# Editing a nanobody against a YhbY family RNA-binding protein

Target, from a Betaproteobacteria bacterium: MSAISPAERRALKARAQALDPVVLIGHDGLTAAVVAEIERALAAHELIKVRAGGMAREARALAMAEICERTGAAPVHSIGKVLLLWKENPQKREAERRRARALAAPIRSERPGSRSSSPPRGSAPRPGRRRTSR

Starting nanobody: QVQLQESGGGLVQAGGSLRLSCAASGRISRVALLGWYRQAPGKERELVATIARFQPPEYADSVRGRFTIARDNAKNTVYLQMNSLNPEDTAVYYCNAMYLRLRSSSVADYWGQGTQVTVSS

The two are predicted to dock like this:
């Protein structure tokens, strides 16, 4: 987990105003499945809102601490029943930079990844072939 | 099971200082919410200070600037430094630890037996 500066915190809070929550903590609480969902959302978006609507204030404070401990996210802010979390994903940023360079380049090598140019279909025999009635 | 044991209370003159300690036996989660509460005779128990991991400490307005809560994870202990004490701080002080029950969103909590602080004028 990395600490964030007051200036970073203010910027993140401003960015977050337009976000909708992407994870809900339901009546079953902060389960392993919910934590995994939070990790996926952090990897995809870096800055997320998690809704903890069924929790009292103390439980929400405890949930924030538990999430940050388990995921490595930084706590940004807590507004009512919504938890705001940040986790930088350097791999996502590197991938975005590579894509931007590729879009700016006039020619790209056509070396196919073998997977991306495979036509669909391994052929399994299909039910309902019309060759003969069986 | 968690057991909490307070120590450090006693009699002190107004303007003096005391340091309370709360030692935990048993396993305390690194992310537990730890706190101090107090109860004066004839009054309800009230929050004094809390500390949670990744969050700044919180204090009751009546003690802000005079009291400091701190946690020592290596010693499994939480402290309350009390400075500039006045007679209105006279109370039994209780240590509290709260945990989130992960499957139910409910809170489990544990209390110490309390330590008396008496501030004479």
């Amino acid at each position: 987990m990395s600490a964030i500066s007051p200036a970073e915190r203010r910027a993140l809070k401003a960015r977050a105003q337009a976000l909708d929550p992407v994870v809900l903590i339901g009546h079953d609480g902060l389960t392993a499945a919910v934590v995994a969902e939070i990790e996926r959302a952090l990897a995809a978006h870096e800055l997320i809102k998690v809704r903890a609507g069924g929790m009292a204030r103390e439980a929400r404070a405890l949930a924030m601490a538990e999430i940050c401990e388990r995921t490595g996210a930084a706590p940004v802010h807590s507004i009512g029943k919504v938890l705001l979390l940040w986790k930088e994903n350097p791999q996502k940023r590197e991938a975005e930079r590579r894509r931007a360079r590729a879009l700016a380049a006039p020619i790209r090598s056509e070396r196919p990844g073998s997977r991306s140019s495979s036509p669909p279909r391994g052929s399994a025999p299909r039910p309902g072939r019309r060759r003969t009635s069986r | 099971q968690v057991q909490l044991q307070e120590s450090g209370g006693g009699l002190v003159q107004a303007g003096g200082s005391l340091r309370l300690s709360c030692a935990a036996s048993g396993r305390i989660s690194r992310v537990a919410l730890l706190g101090w509460y107090r109860q004066a005779p004839g009054k309800e128990r009230e929050l004094v200070a809390t500390i949670a991991r990744f969050q700044p400490p919180e204090y009751a307005d009546s003690v802000r600037g005079r009291f400091t809560i701190a946690r020592d994870n290596a010693k499994n202990t939480v402290y309350l430094q009390m400075n500039s004490l006045n007679p209105e701080d006279t109370a039994v002080y209780y240590c509290n630890a709260m945990y989130l029950r992960l499957r139910s969103s409910s809170v489990a909590d544990y209390w110490g037996q309390g330590t008396q602080v008496t501030v004479s004028s």

The site is largely helical, with target Glu58, Glu66 and Glu69 set among Ala59, Leu62, Ala63, Ala65 and Cys68. Beside them lie strand residues Ile25 and Pro75, a loop from Gly26 to Leu30, and Met55 in another loop.

Every structure and binding effect here is computed by a prediction model, not measured. Edits are always to the nanobody, and numbering runs sequentially along each chain rather than following an antibody scheme.

## The helical face

The first variant combines L33F, F54H and L100R. In CDR1, Leu33 rests on target Glu58 and Leu62. In CDR2, Phe54 lies against target Met1, Ala65, Cys68, Glu69 and Pro75, while Leu100 in CDR3 meets target Leu30, Met55, Ala59, Leu62 and Ala63.

Predicted affinity falls sharply, and the model cannot place the binder reliably. Putting arginine's charge into a nonpolar patch is a plausible cause, but the edits cannot be separated.

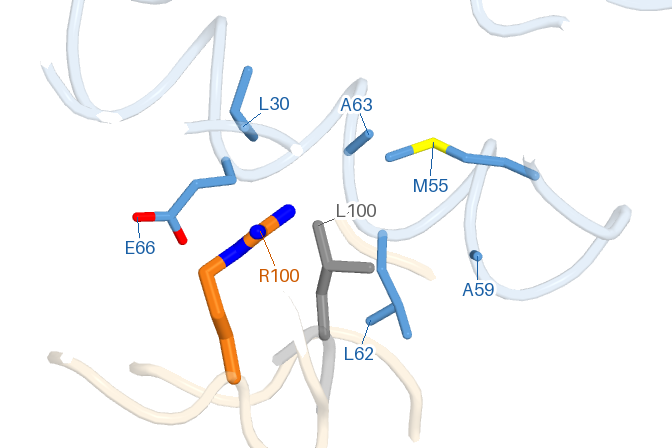
L100R overlaid on the earlier pose near target Leu30, Met55 and Leu62, with the old side chain gray, the new one orange and target residues blue. These views use one predicted model apiece and draw its polar contacts as dashes; some don't hold up in repeat predictions, and the text doesn't count them.

Next, F54I alone replaces the ring that covers target Ala65, Cys68 and Pro75. It comes out far behind in the prediction, with no dependable pose. Isoleucine is also hydrophobic, so this patch probably needs the reach and flat face of the phenyl ring.

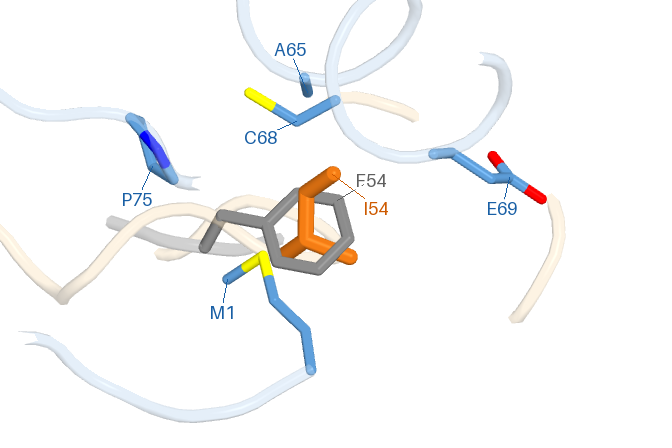
F54I with target Met1, Ala65, Cys68, Glu69 and Pro75.

L33G, E58L and V107I are tried together. Leu33 touches target Glu58 and Leu62, the binder's own Glu58 forms a salt bridge with target Arg57, and Val107 sits on target Ala59 and Leu62. Computed binding drops steeply and the placement becomes uncertain. Stripping away a side chain and removing an ion pair could each contribute.

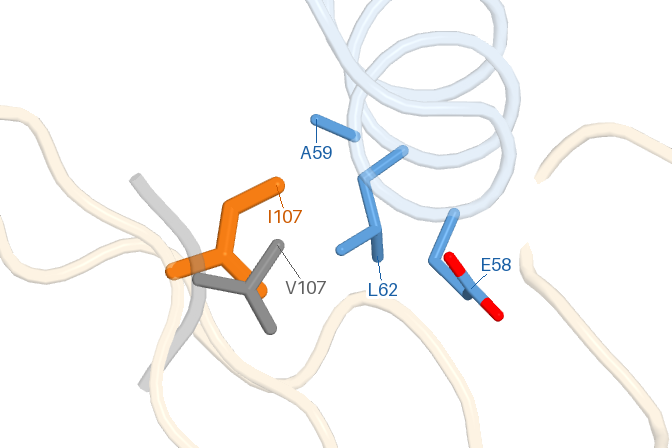
V107I overlaid on the earlier pose, with target Glu58, Ala59 and Leu62.

R30N replaces a CDR1 arginine that is salt-bridged to target Glu69. Predicted affinity is about level, and the starting design stays. Asn30 only grazes Glu69, and binder Leu33 loses contact with target Glu58. The bridge may be dispensable because binder Arg53 pairs with the same glutamate.

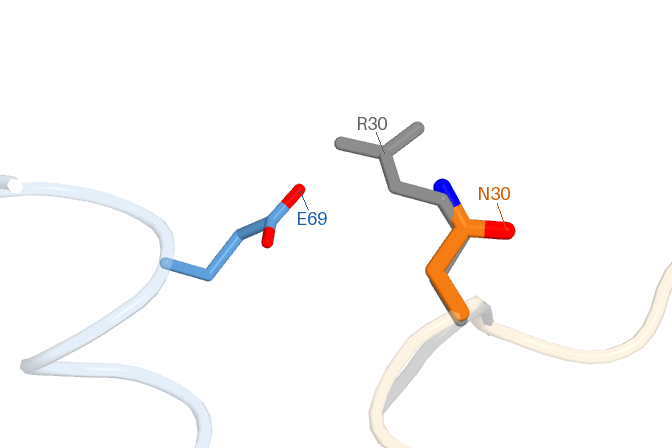
R30N beside target Glu69.

## The CDR3 tip and the target loop

S104N changes a serine that just brushes target His27 and Asp28. Computed binding hardly moves, and the edit is not kept. Asn104 makes no lasting contact, suggesting this side chain contributes little. Binder Ser105 shifts its hydrogen bond from the backbone of target Gly29 to that of Leu30. Binder Leu100 leaves Leu30, and binder Gln55 loses its hydrogen bond to the backbone of target Ala61.

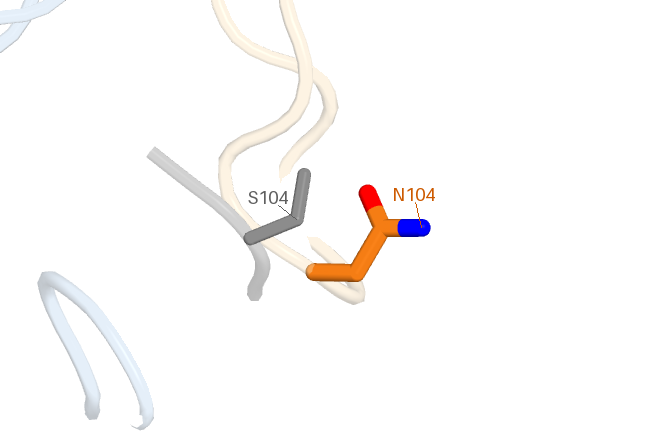
S104N, with the old binder overlaid on the new pose and no target residue near enough to draw.

L102I, S104Y and S105F alter the tip together. Leu102 makes a backbone-to-backbone hydrogen bond with target Leu30 and leans on Glu66. Ser104 skims target His27 and Asp28, and Ser105 bonds to the Gly29 backbone while touching Met55.

The variant underperforms badly in silico, giving no trustworthy pose. Two new rings and a side chain branched next to the backbone may distort the tip, though no single edit can be blamed.

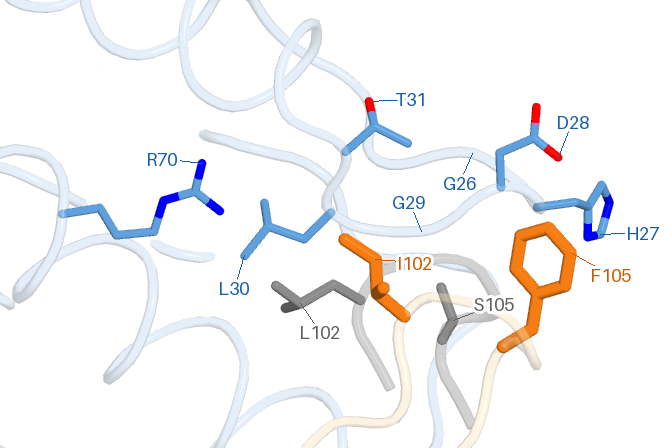
S105F and L102I overlaid on the earlier pose, near target Gly26 through Thr31 and Arg70.

## Around target Glu58 and along its helix

M98Y changes the CDR3 methionine lying against target Glu58. Predicted affinity falls a long way, and no convincing complex forms. A wide, rigid ring may not fit where a slender, flexible chain does.

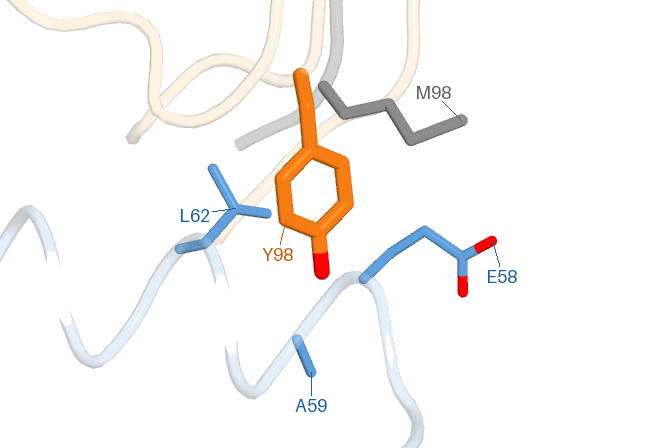
M98Y overlaid on the earlier pose, with target Glu58, Ala59 and Leu62.

V107I now appears alone, adding a carbon to the valine on target Ala59 and Leu62. The prediction is essentially a tie, so valine stays. Ile107 keeps the same partners. Binder Leu33 gains target Ala61, Leu100 loses target Ala59 and Ala63, and Ser105 moves its hydrogen bond from target Gly29 to the Asp28 backbone. The extra bulk seems merely to redistribute contacts, which points to L33G, E58L or the combination as the earlier problem.

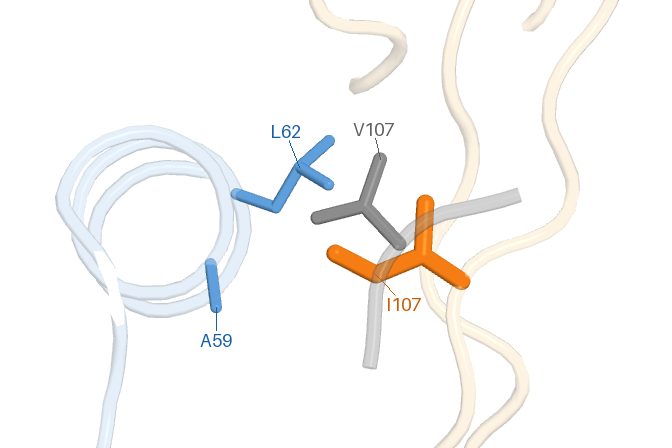
V107I against target Ala59 and Leu62.

M98K puts lysine in place of the methionine on target Glu58. Computed binding goes up, and this becomes the best design so far. Lys98 still rests on Glu58, although binder Leu33 lets go of target Glu58 and Leu62, and binder Gln55 loses its bond to target Ala61. Unlike tyrosine, lysine keeps methionine's slim shape. Its positive charge probably suits the glutamate, even though no salt bridge is modelled.

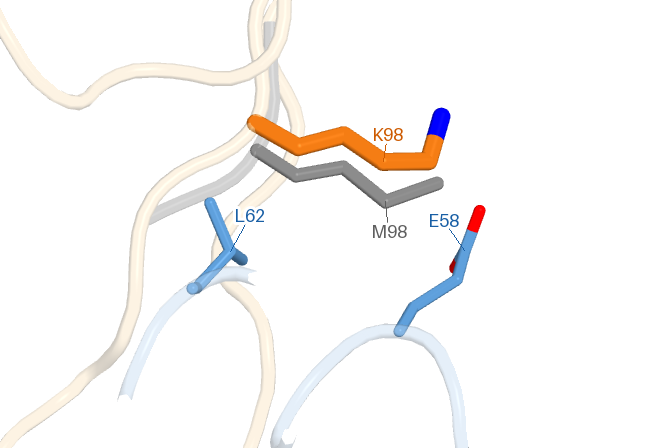
M98K with target Glu58 and Leu62.

F54I is tried on the Lys98 design, where Phe54 contacts target Ala65, Cys68 and Pro75. The variant comes out far behind in the prediction and cannot be positioned with confidence. The same result in both backgrounds strengthens the case that this patch needs the ring.

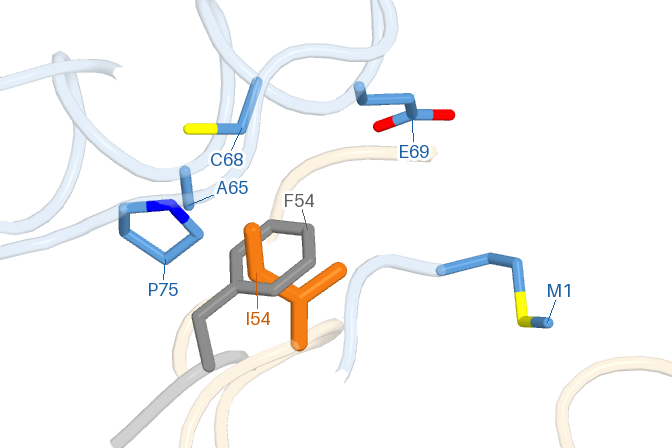
F54I near target Met1, Ala65, Cys68, Glu69 and Pro75.

## CDR3 and its surroundings

S105L replaces a serine that now rests only on target Met55. It outperforms the best design so far in silico and is carried forward. Leu105 keeps Met55 and also reaches target Ile25 and Gly29, probably covering nonpolar surface that serine is too small to bury.

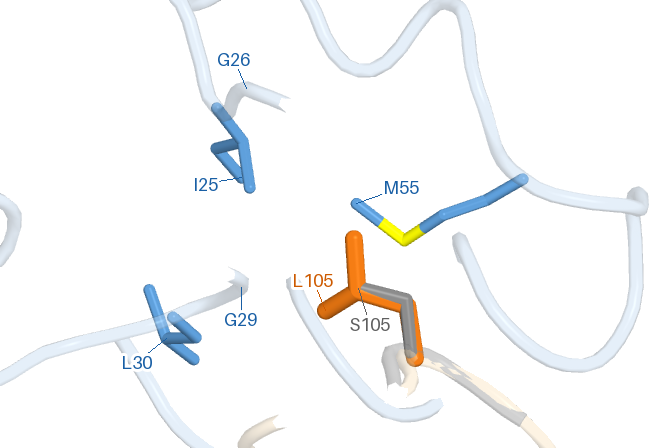
S105L among target Ile25, Gly26, Gly29, Leu30 and Met55.

E58R, Y99T and D109S come as a set. By now binder Glu58 has no persistent target contact, nor does Asp109, and Tyr99 only grazes target Leu62. Predicted affinity rises, and all three edits join the best design so far.

Thr99 still just brushes Leu62, while Arg58 and Ser109 hold no partner, so contacts do not explain the gain. A more positive binder may suit this glutamate-rich site, but no edit can be credited individually.

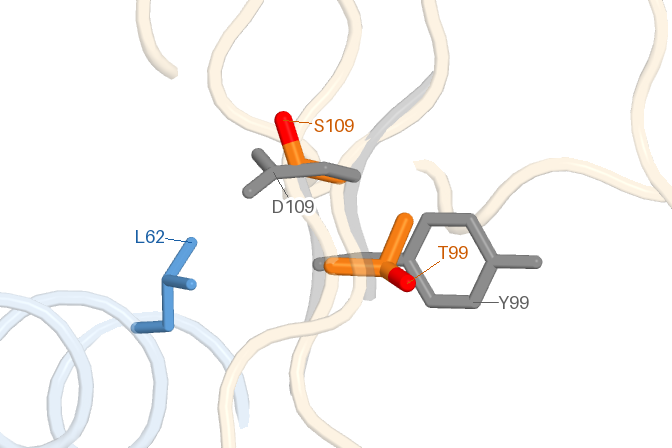
Y99T and D109S, with target Leu62.

L105F enlarges the leucine that at this point touches target Ile25, Gly29, Leu30 and Met55. Computed binding goes down, so leucine stays. Phe105 has the same partners, leaving no obvious cause. With serine and phenylalanine both behind leucine, the spot appears to suit a medium-sized aliphatic chain.

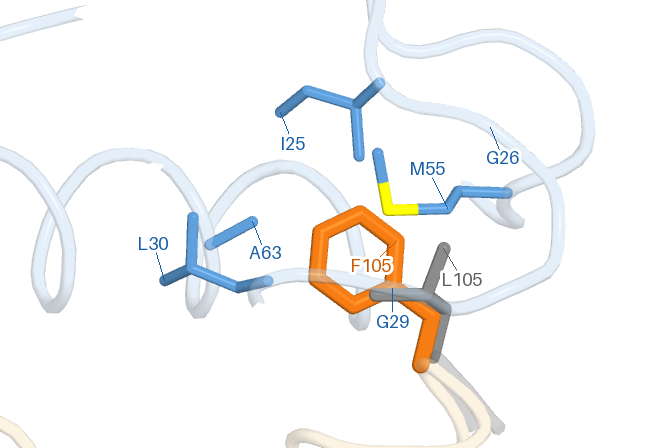
L105F with target Ile25, Gly26, Gly29, Leu30, Met55 and Ala63.

L102R changes the leucine that lies on target Leu30 and Glu66 and shares a backbone hydrogen bond with Leu30. The variant comes out behind in the prediction and is dropped. Arg102 holds no steady contact, even with Glu66.

The tip rearranges: binder Ser104 forms a backbone bond with target Asp28, and Leu105 trades target Ile25, Gly29 and Leu30 for His27 and Gly54. Leucine's nonpolar packing probably keeps the two loops aligned.

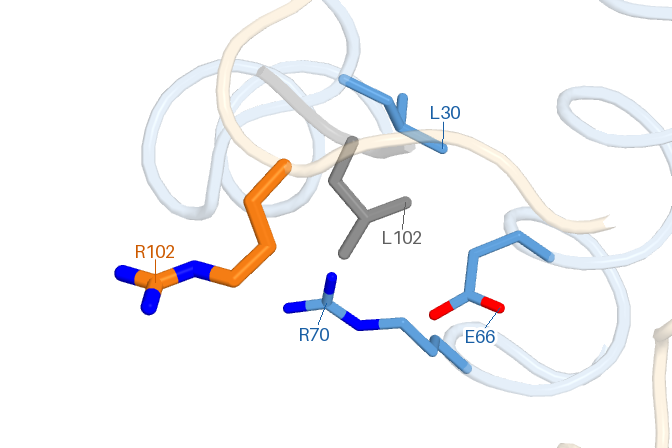
L102R near target Leu30, Glu66 and Arg70.

L34M, R103P and A108N are combined. Leu34 and Ala108 have no regular target partners, and Arg103 lightly touches target His27, Asp28 and Gly29. The variant underperforms in silico and is set aside.

Met34 and Asn108 remain unengaged. Pro103 meets target Thr31 and takes over the backbone bond to Leu30 from binder Leu102. Leu105 loses target Ile25, Val107 loses a contact it had acquired with target Glu58, and binder Arg58 comes close to the like-charged target Arg57. A shifted tip and charge repulsion may both matter, though the edits are not isolated.

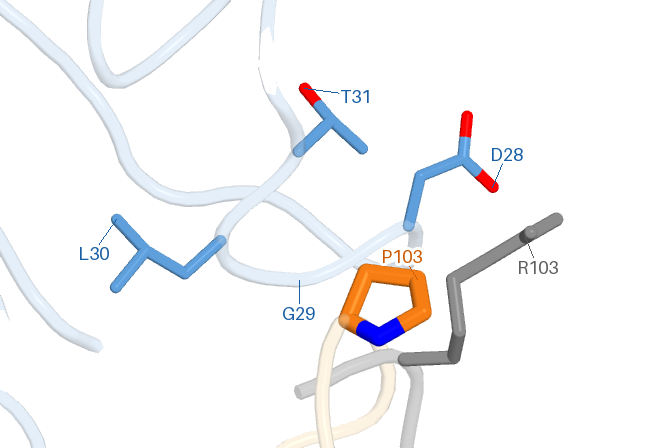
R103P beside target Asp28, Gly29, Leu30 and Thr31.

K98Y, L102Q and V107Y change Lys98 on target Glu58, Leu102 on target Leu30 and Glu66, and Val107 on target Glu58, Ala59 and Leu62. Predicted affinity plunges, and the model finds no reliable arrangement. Tyrosine at 98 fared very poorly alone, so it may be enough to explain this, but crowding at 107 and polarity at 102 could add to it.

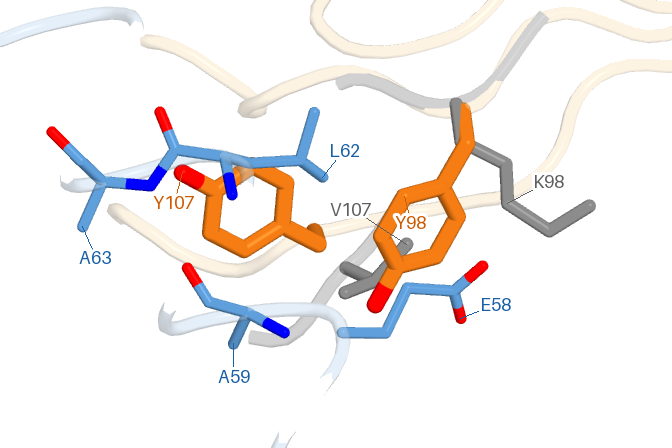
V107Y and K98Y overlaid on the earlier pose, with target Glu58, Ala59, Leu62 and Ala63.

## The complex as a whole

The best design overall carries E58R, M98K, Y99T, S105L and D109S. It comes out far ahead of the start in the prediction, with a confidently modelled interface.

Final nanobody: QVQLQESGGGLVQAGGSLRLSCAASGRISRVALLGWYRQAPGKERELVATIARFQPPRYADSVRGRFTIARDNAKNTVYLQMNSLNPEDTAVYYCNAKTLRLRSLSVASYWGQGTQVTVSS

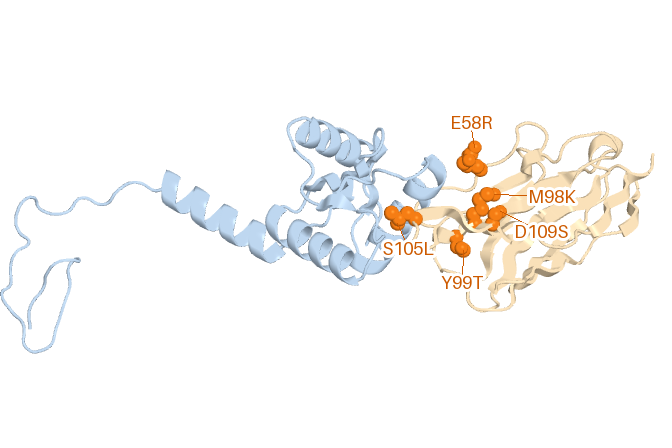
The final complex, with the target pale blue, the binder pale orange and side chains that differ from the start as orange spheres.

## What this target wants

The predictions favor a mostly nonpolar interface with positive residues near the target's glutamates. Binder Phe54 covers target Ala65, Cys68 and Pro75, and appears to need its ring. Binder Leu100 and a compact valine or isoleucine at 107 cover the helix around target Ala59 and Leu62. At the CDR3 tip, leucine is favored at 102, where the backbone pairs with target Leu30, and at 105, which reaches target Ile25, Gly29, Leu30 and Met55.

Against target Glu58, slim, positive Lys98 is preferred. Binder Val31 rests on target Ala65, Glu66 and Glu69, while Arg30 and Arg53 both pair with Glu69, though Arg30 can become asparagine at little predicted cost. Arg58, Thr99 and Ser109 are supported only as a group.

The predictions argue against isoleucine at 54, tyrosine at 98, arginine at 102, phenylalanine at 105, and changes that pull the CDR3 tip out of line with target Leu30.